Biochemist: The target is a glutathione S-transferase family protein from Hyphomicrobiales, and the binder is a 76-residue minibinder.

Target sequence: MSITIYGIAKSRAIRNLWACEELGLAYTHVPVVYGPMGSRKPDFLAINPNGRVPAADVDGVILWESLAINLHLARKAGGPLAPESVDEEGLMTMWSMWAVTEVEAAALALLQHETVKPEAERDPAVVAKSTETLKAPLAVLEGHLASHGGHLVGNRFTIADLNVACCVFYLRFSGLLADKPAIRGWYEAAMARPAAKKAFALRGD

Starting binder: GLSAAELIDLYQSQIVEIFLRPGLTAEDRAEMAALFRKVEAAIDQYIAENPEISPEEAERMRARARRDYDIHVFGF

Structure prediction before any mutation:
């Protein structure tokens, strides 16, 4: 398998670097920055017309959407992170799409407005709205993990856990997980994995 | 001196340089925020120098720069 991952580790490309490490895949890393100094330059727009990172070249097939790249990598590589059936594949796709549609944007908004933005630029209304948006999805995730042995699919760590944990990553400084012990335990276990430690070390945080 | 377009590129490059430092500090984040205000001012200068830009286009340019900064700085 020939793999190139486009995007700096300080971006959503970290999700693909982590997946490659978990799957034991060799890859070329091209650390393209987001925006006009990188992903929106003409040479990168020829690869990903959306002008964003990550993108991947997997055996000559160009892919974007970080979690879709990961589903593809796991499917091609096989092994314990990969689906063992069409039903597992459906469930892994379901959780990955769910994380993007129900969790990611609100979680990122909380990170921005509670932690990363200068205090003068923070908006309490965004925090309130994002907190309200996350109540139902976090309850769904908590309940599922508590009743399924701390895993999303197949009673083992899979690409679904990796993908969803990458969206929960934006909540790592949030108080919203204080009363969510199944999420906290699952997230901490995911991030303690040797492949996660190796990949996240590339960020320079 | 530099044109408005050249200033936009300069300040955005300086933000990227700081962003790529290992172990970003509160001072580093404040420096990036100050540079982004210079990007906003340079965009306003560019809009003022190009009267064919509609108010709607001007707002899209400002909004894109803000979104790029937010995603760039927080895309993890």

Where do they meet?

Structural biologist: The target's site includes loop residues Ile8 and Lys10, a largely hydrophobic stretch from Val33 to Met37 with Arg40 nearby, and a patch from Gln112 to Glu121. The binder mainly uses its first and third helices. All structures and outcomes here are computed predictions, not measurements.

Biochemist: Does changing the binder's Arg64 to Gln make it better, worse or equivalent?

Structural biologist: Better, as predicted, so it becomes the best design so far. Arg64, in the third helix, sits against the target's Arg40, positive beside positive. Glutamine keeps the contact without the charge, which probably relieves repulsion. The binder's Asp9 also gains contact with target Met37.

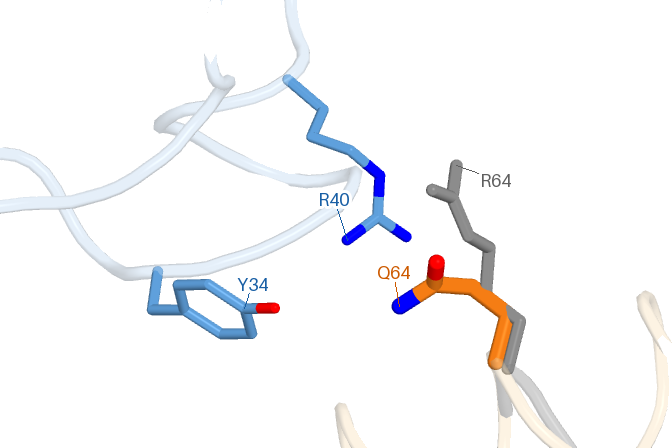
Arg64 to Gln, with the old side chain gray, the new one orange, and target Tyr34 and Arg40 blue. Dashes in these pictures mark polar contacts in a single prediction; the description keeps to bonds found in a majority of the models.

Biochemist: Building each round on the best design so far, would Arg29 to Tyr hurt binding?

Structural biologist: No real effect is predicted, and Arg29 stays. From the second helix it only grazes target Val116, and tyrosine finds no lasting contact, so there seems little to lose.

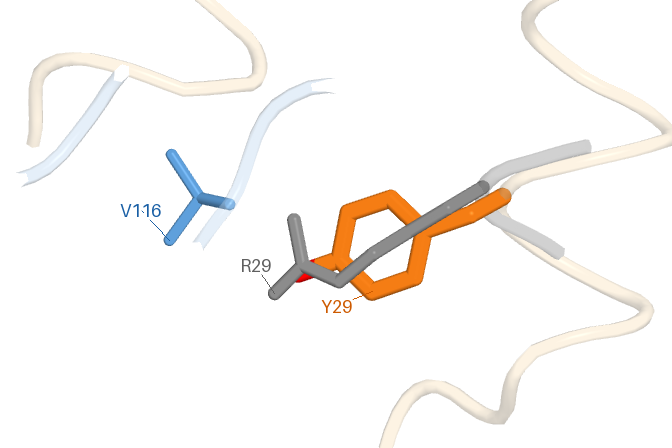
Arg29 to Tyr, with target Val116.

Biochemist: Would you keep or drop Asp68 to Glu with Asp70 to Gln?

Structural biologist: Drop it; predicted binding suffers greatly. These third-helix aspartates form salt bridges with target Arg40 and Lys117, respectively. Lengthening one and neutralizing the other could disrupt both, but the variant cannot be placed reliably on the target.

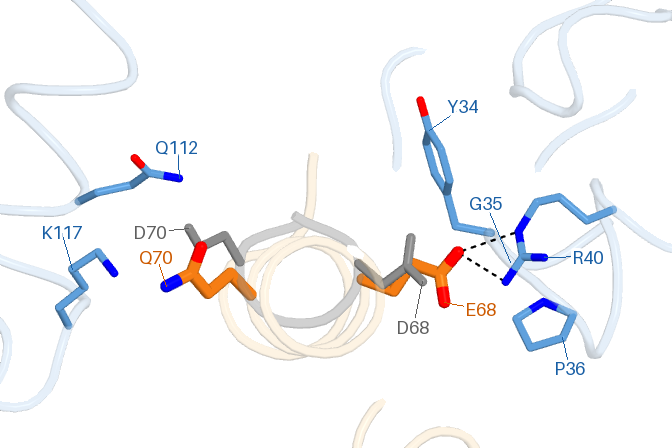
Asp68 to Glu and Asp70 to Gln, with target Tyr34, Arg40, Gln112 and Lys117.

Biochemist: With Asp9 to Tyr, Leu24 to Val and Asp70 to Ser, does it hold on as well?

Structural biologist: No, it is expected to hold less well. Tyr9 still meets target Met37, and Val24 brushes target Lys10 as leucine does. Ser70 loses the salt bridge to target Lys117, a plausible cause, though not an isolated one.

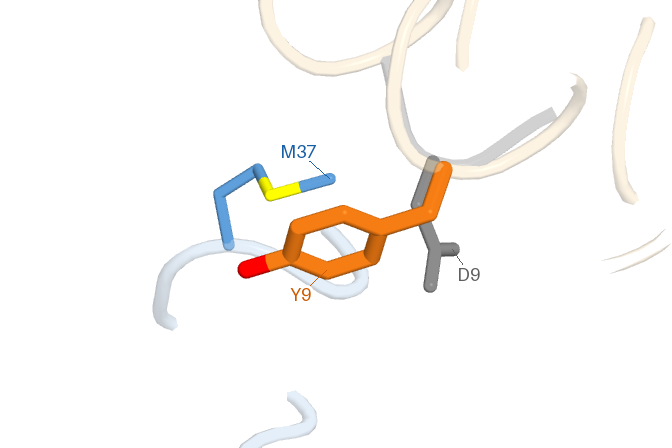
Asp9 to Tyr, with target Met37.

Biochemist: Would I regret ordering Arg29 to Met with Gln64 to Phe?

Structural biologist: Probably; modelled binding gets far worse. Position 29 stays marginal, while Phe64 loses contact with target Arg40, and the binder's Asp9 and Val16 come off target Met37. Removing the charge at 64 may help only if the replacement still fits, although two changes blur that inference.

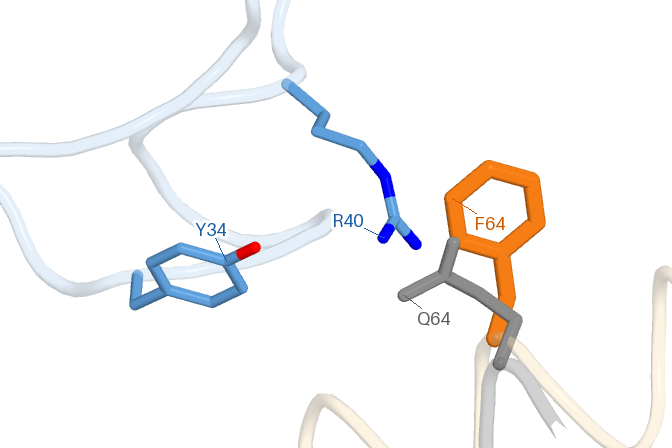
Gln64 to Phe, with target Tyr34 and Arg40.

Biochemist: How does Asp68 to Trp rate: better, worse or equivalent?

Structural biologist: Far worse, by prediction. A bulky neutral ring cannot replace the salt bridge to target Arg40, and no dependable bound arrangement emerges.

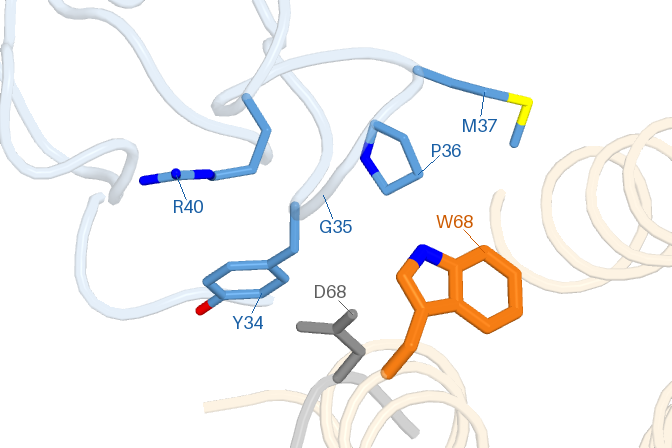
Asp68 to Trp, with target Tyr34, Pro36, Met37 and Arg40.

Biochemist: Would Phe76 to Gly hurt how it sticks?

Structural biologist: No, predicted binding is about the same, and the change is not carried forward. The binder's terminal phenylalanine rests against target Ser11 and Tyr170, with a backbone hydrogen bond to Arg203. Glycine merely skims them, suggesting the ring is dispensable.

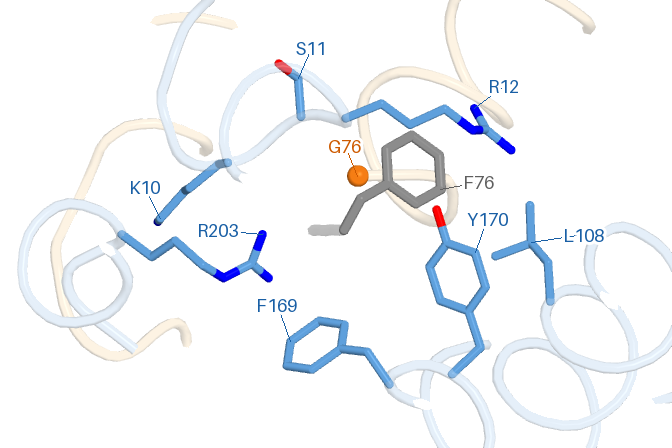
Phe76 to Gly, with target Ser11, Tyr170 and Arg203.

Biochemist: Keep or drop Gln12 to His with Ala33 to Val?

Structural biologist: Drop it; computed binding suffers. His12, in the first helix, engages target Pro36 and Met37 more closely than glutamine. However, binder position 33 loses its faint touch on target Pro118 and Glu121, and the binder's Phe74 and Phe76 leave target Gln112 and Ser11. Either change could be responsible.

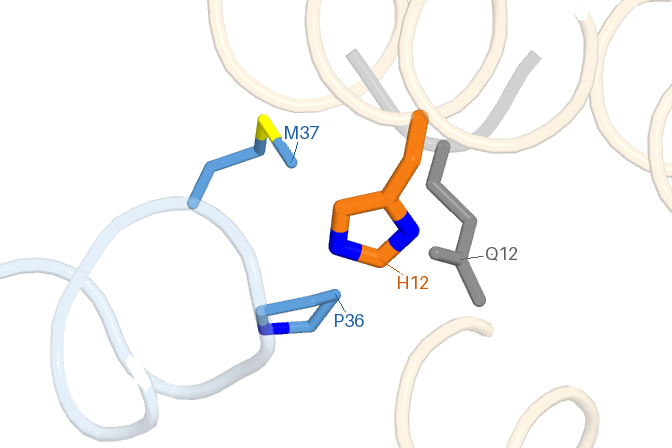
Gln12 to His, with target Pro36 and Met37.

Biochemist: Does the Asp68 to Phe variant hold on as well as before?

Structural biologist: No, it is predicted to hold far less well, again with no reliable placement. Phenylalanine has no charge to offer target Arg40. Since the variant containing glutamate also fares badly, aspartate's short reach may matter too.

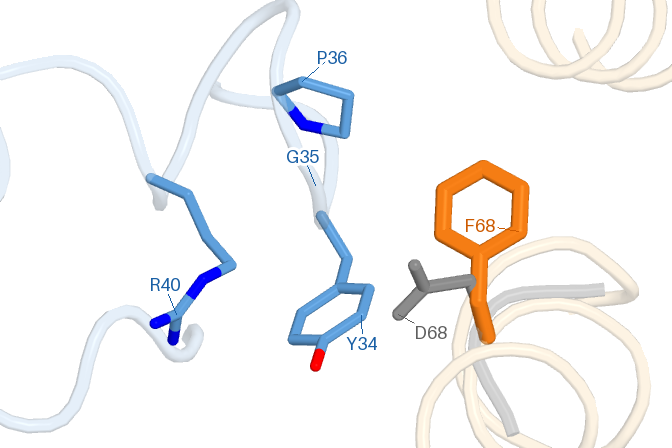
Asp68 to Phe, with target Tyr34, Pro36 and Arg40.

Biochemist: Would I regret combining Gln12 to Trp, Phe19 to Tyr and Arg67 to Glu?

Structural biologist: No, predicted binding improves, and all three carry forward. Trp12 lays a broad ring against target Pro36 and Met37, nonpolar residues that glutamine hardly reaches. Tyr19 retains the contacts with target Ile8 and Lys10 and adds a hydrogen bond to the Lys10 backbone. Position 67, previously unengaged, grazes target Tyr34 and Arg52, and the binder's Arg37 gains a salt bridge to target Glu121. No single change can take the credit.

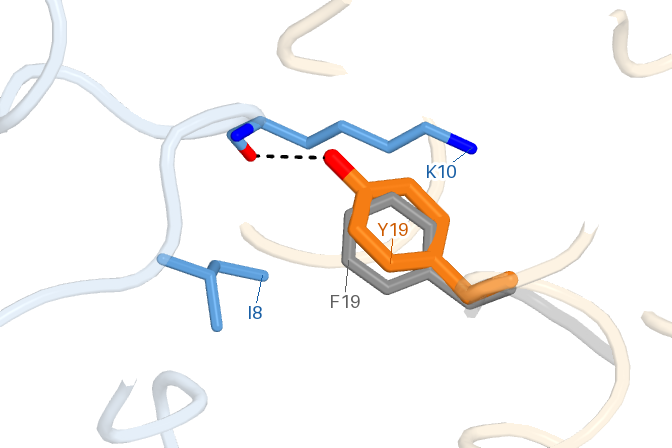
Phe19 to Tyr, with target Ile8 and Lys10.

Biochemist: Take Arg21 to Ala, Arg37 to Met and Arg66 to Pro: better, worse or equivalent?

Structural biologist: A far worse predicted binder. Ala21 preserves the backbone hydrogen bond to target Lys10, but Met37 gives up the bridge to target Glu121. Pro66 removes a positive charge near target Lys117, yet proline may distort the third helix.

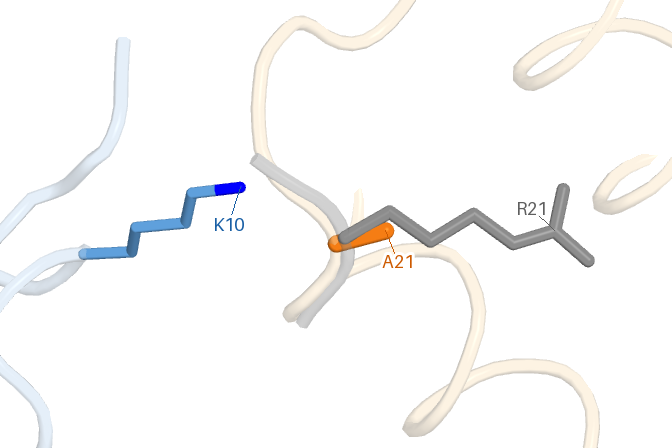
Arg21 to Ala, with target Lys10.

Biochemist: Would Val16 to Tyr hurt?

Structural biologist: Yes, it's predicted to hurt. This first-helix valine nestles against target Met37. Tyrosine meets target Val33 instead, and the bridge from binder Arg37 to target Glu121 disappears. The ring may be too large here.

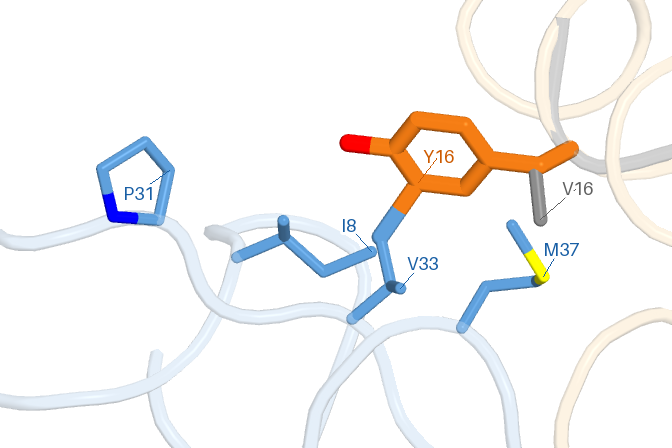
Val16 to Tyr, with target Ile8, Pro31, Val33 and Met37.

Biochemist: Would you keep His72 to Leu with Phe76 to Gln, or drop it?

Structural biologist: Keep it; predicted binding improves greatly, making this the best design so far. His72 touches target Val33 and hydrogen-bonds to the Tyr34 backbone, whereas leucine only brushes both. Position 76 trades target Val116 for Ser11 and a backbone hydrogen bond to Tyr170. Elsewhere, binder Leu20 meets target Ile8, binder Pro22 meets target Gly204, and binder Asp68 hydrogen-bonds to target Tyr34. The pair may let the whole binder settle more favorably, despite losing the bridge to target Glu121.

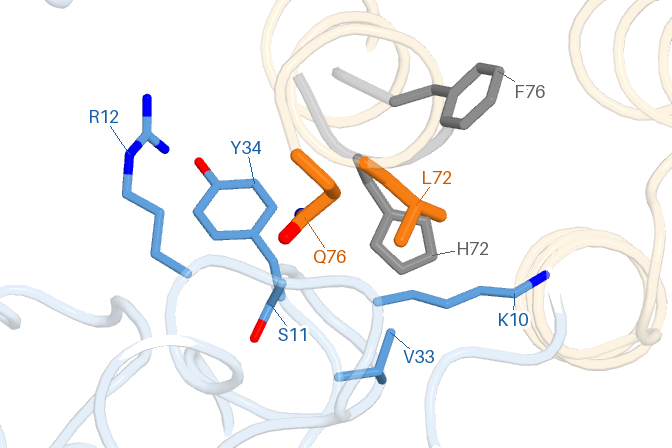
His72 to Leu and Phe76 to Gln, with the old binder laid onto the new pose, and target Ser11, Val33 and Tyr34.

Biochemist: With Asp9 to Val, Phe74 to Tyr and Gln76 to Asp, does it hold as well?

Structural biologist: No, its modelled hold is far weaker. Position 9 stays peripheral, Tyr74 loses packing against target Gln112, and Asp76 swaps target Ser11 and Tyr170 for a salt bridge with Arg203. Binder Asp70 bridges to target Lys117 too, but the contacts just gained by Leu20, Pro22 and Asp68 vanish. The salt bridges may come at the expense of overall fit.

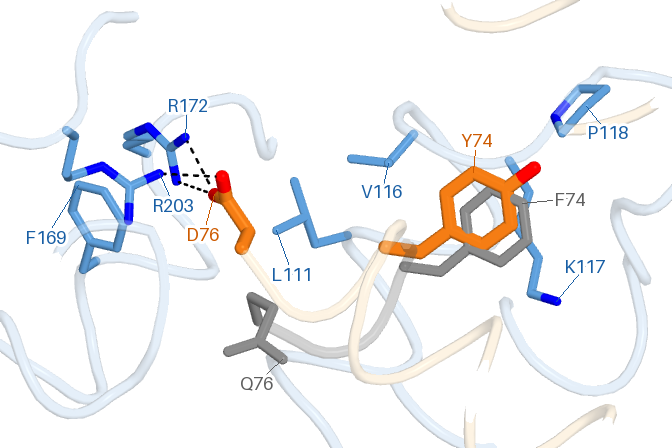
Phe74 to Tyr and Gln76 to Asp, with target Val116, Lys117, Pro118 and Arg203.

Biochemist: Is Leu24 to Asn something I'd regret?

Structural biologist: Probably; expected binding gets much worse. This loop leucine only grazes target Lys10, and asparagine makes no stable contact, so direct contacts don't explain the drop. The loop may rearrange: binder Pro22 leaves target Gly204, while binder Gly23 gains a backbone hydrogen bond to target Lys10.

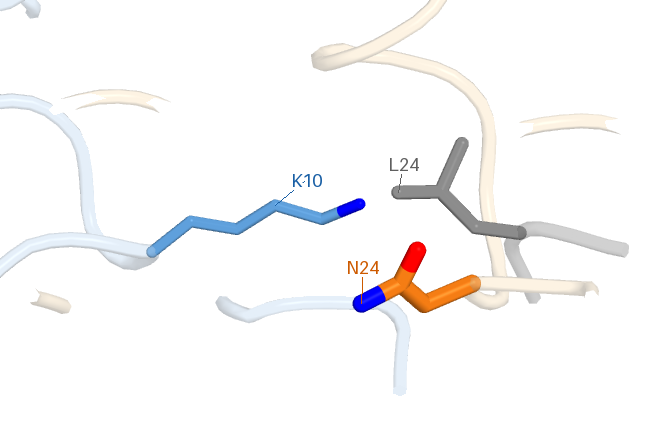
Leu24 to Asn, with target Lys10.

Biochemist: Is Tyr19 to Ser with Arg29 to Lys better, worse or equivalent?

Structural biologist: Far worse in the prediction. Serine loses the ring's packing against target Ile8 and Lys10, along with the hydrogen bonding to Lys10. The recent gains at binder Leu20, Pro22 and Asp68 go too. Lys29 skims target Val116 just as arginine does, so position 19 is the likelier cause.

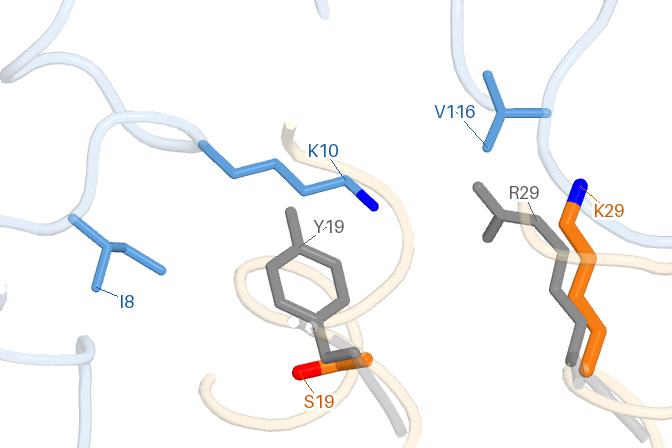
Tyr19 to Ser and Arg29 to Lys, with target Ile8, Lys10 and Val116.

Biochemist: Which design comes out best overall?

Structural biologist: The one carrying Gln12 to Trp, Phe19 to Tyr, Arg64 to Gln, Arg67 to Glu, His72 to Leu and Phe76 to Gln. It is predicted to bind far better than the start, with a confidently modelled interface.

Final binder: GLSAAELIDLYWSQIVEIYLRPGLTAEDRAEMAALFRKVEAAIDQYIAENPEISPEEAERMRAQAREDYDILVFGQ

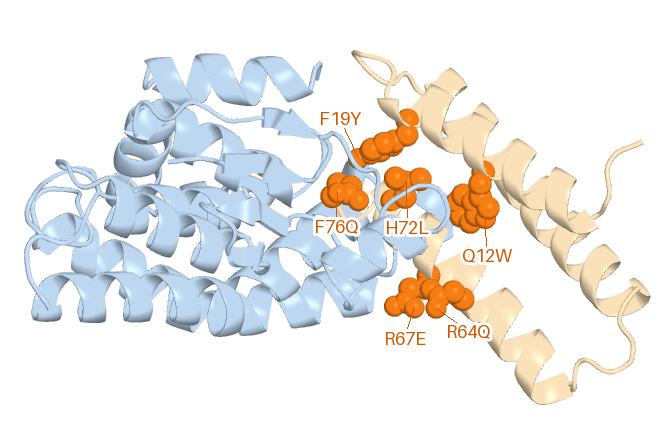
The whole final complex, with the target pale blue, the binder pale orange, and side chains that differ from the start as orange spheres.

Biochemist: So what does this target want from a binder?

Structural biologist: The predictions favor a hydrophobic face on the first helix: Trp12 against target Pro36 and Met37, compact Val16 against target Val33 and Met37, and Tyr19 and Leu20 against target Ile8, with the tyrosine also hydrogen-bonding to target Lys10. The following loop reaches target Lys10 and Gly204 and fares best with leucine at 24.

On the third helix, they favor short, acidic Asp68 and neutral, polar Gln64 beside target Arg40, Ile71 against target Tyr34, and aromatic Phe74 on the target's Val116 patch. Leu72 and Gln76 are favored as a pair.

They argue against a positive charge at 64, bulky rings at 16 or 68, and asparagine at 24. Less certainly, because other changes accompany them, they also discourage losing the ring at 19, proline in the third helix, and gaining salt bridges at the cost of packing elsewhere.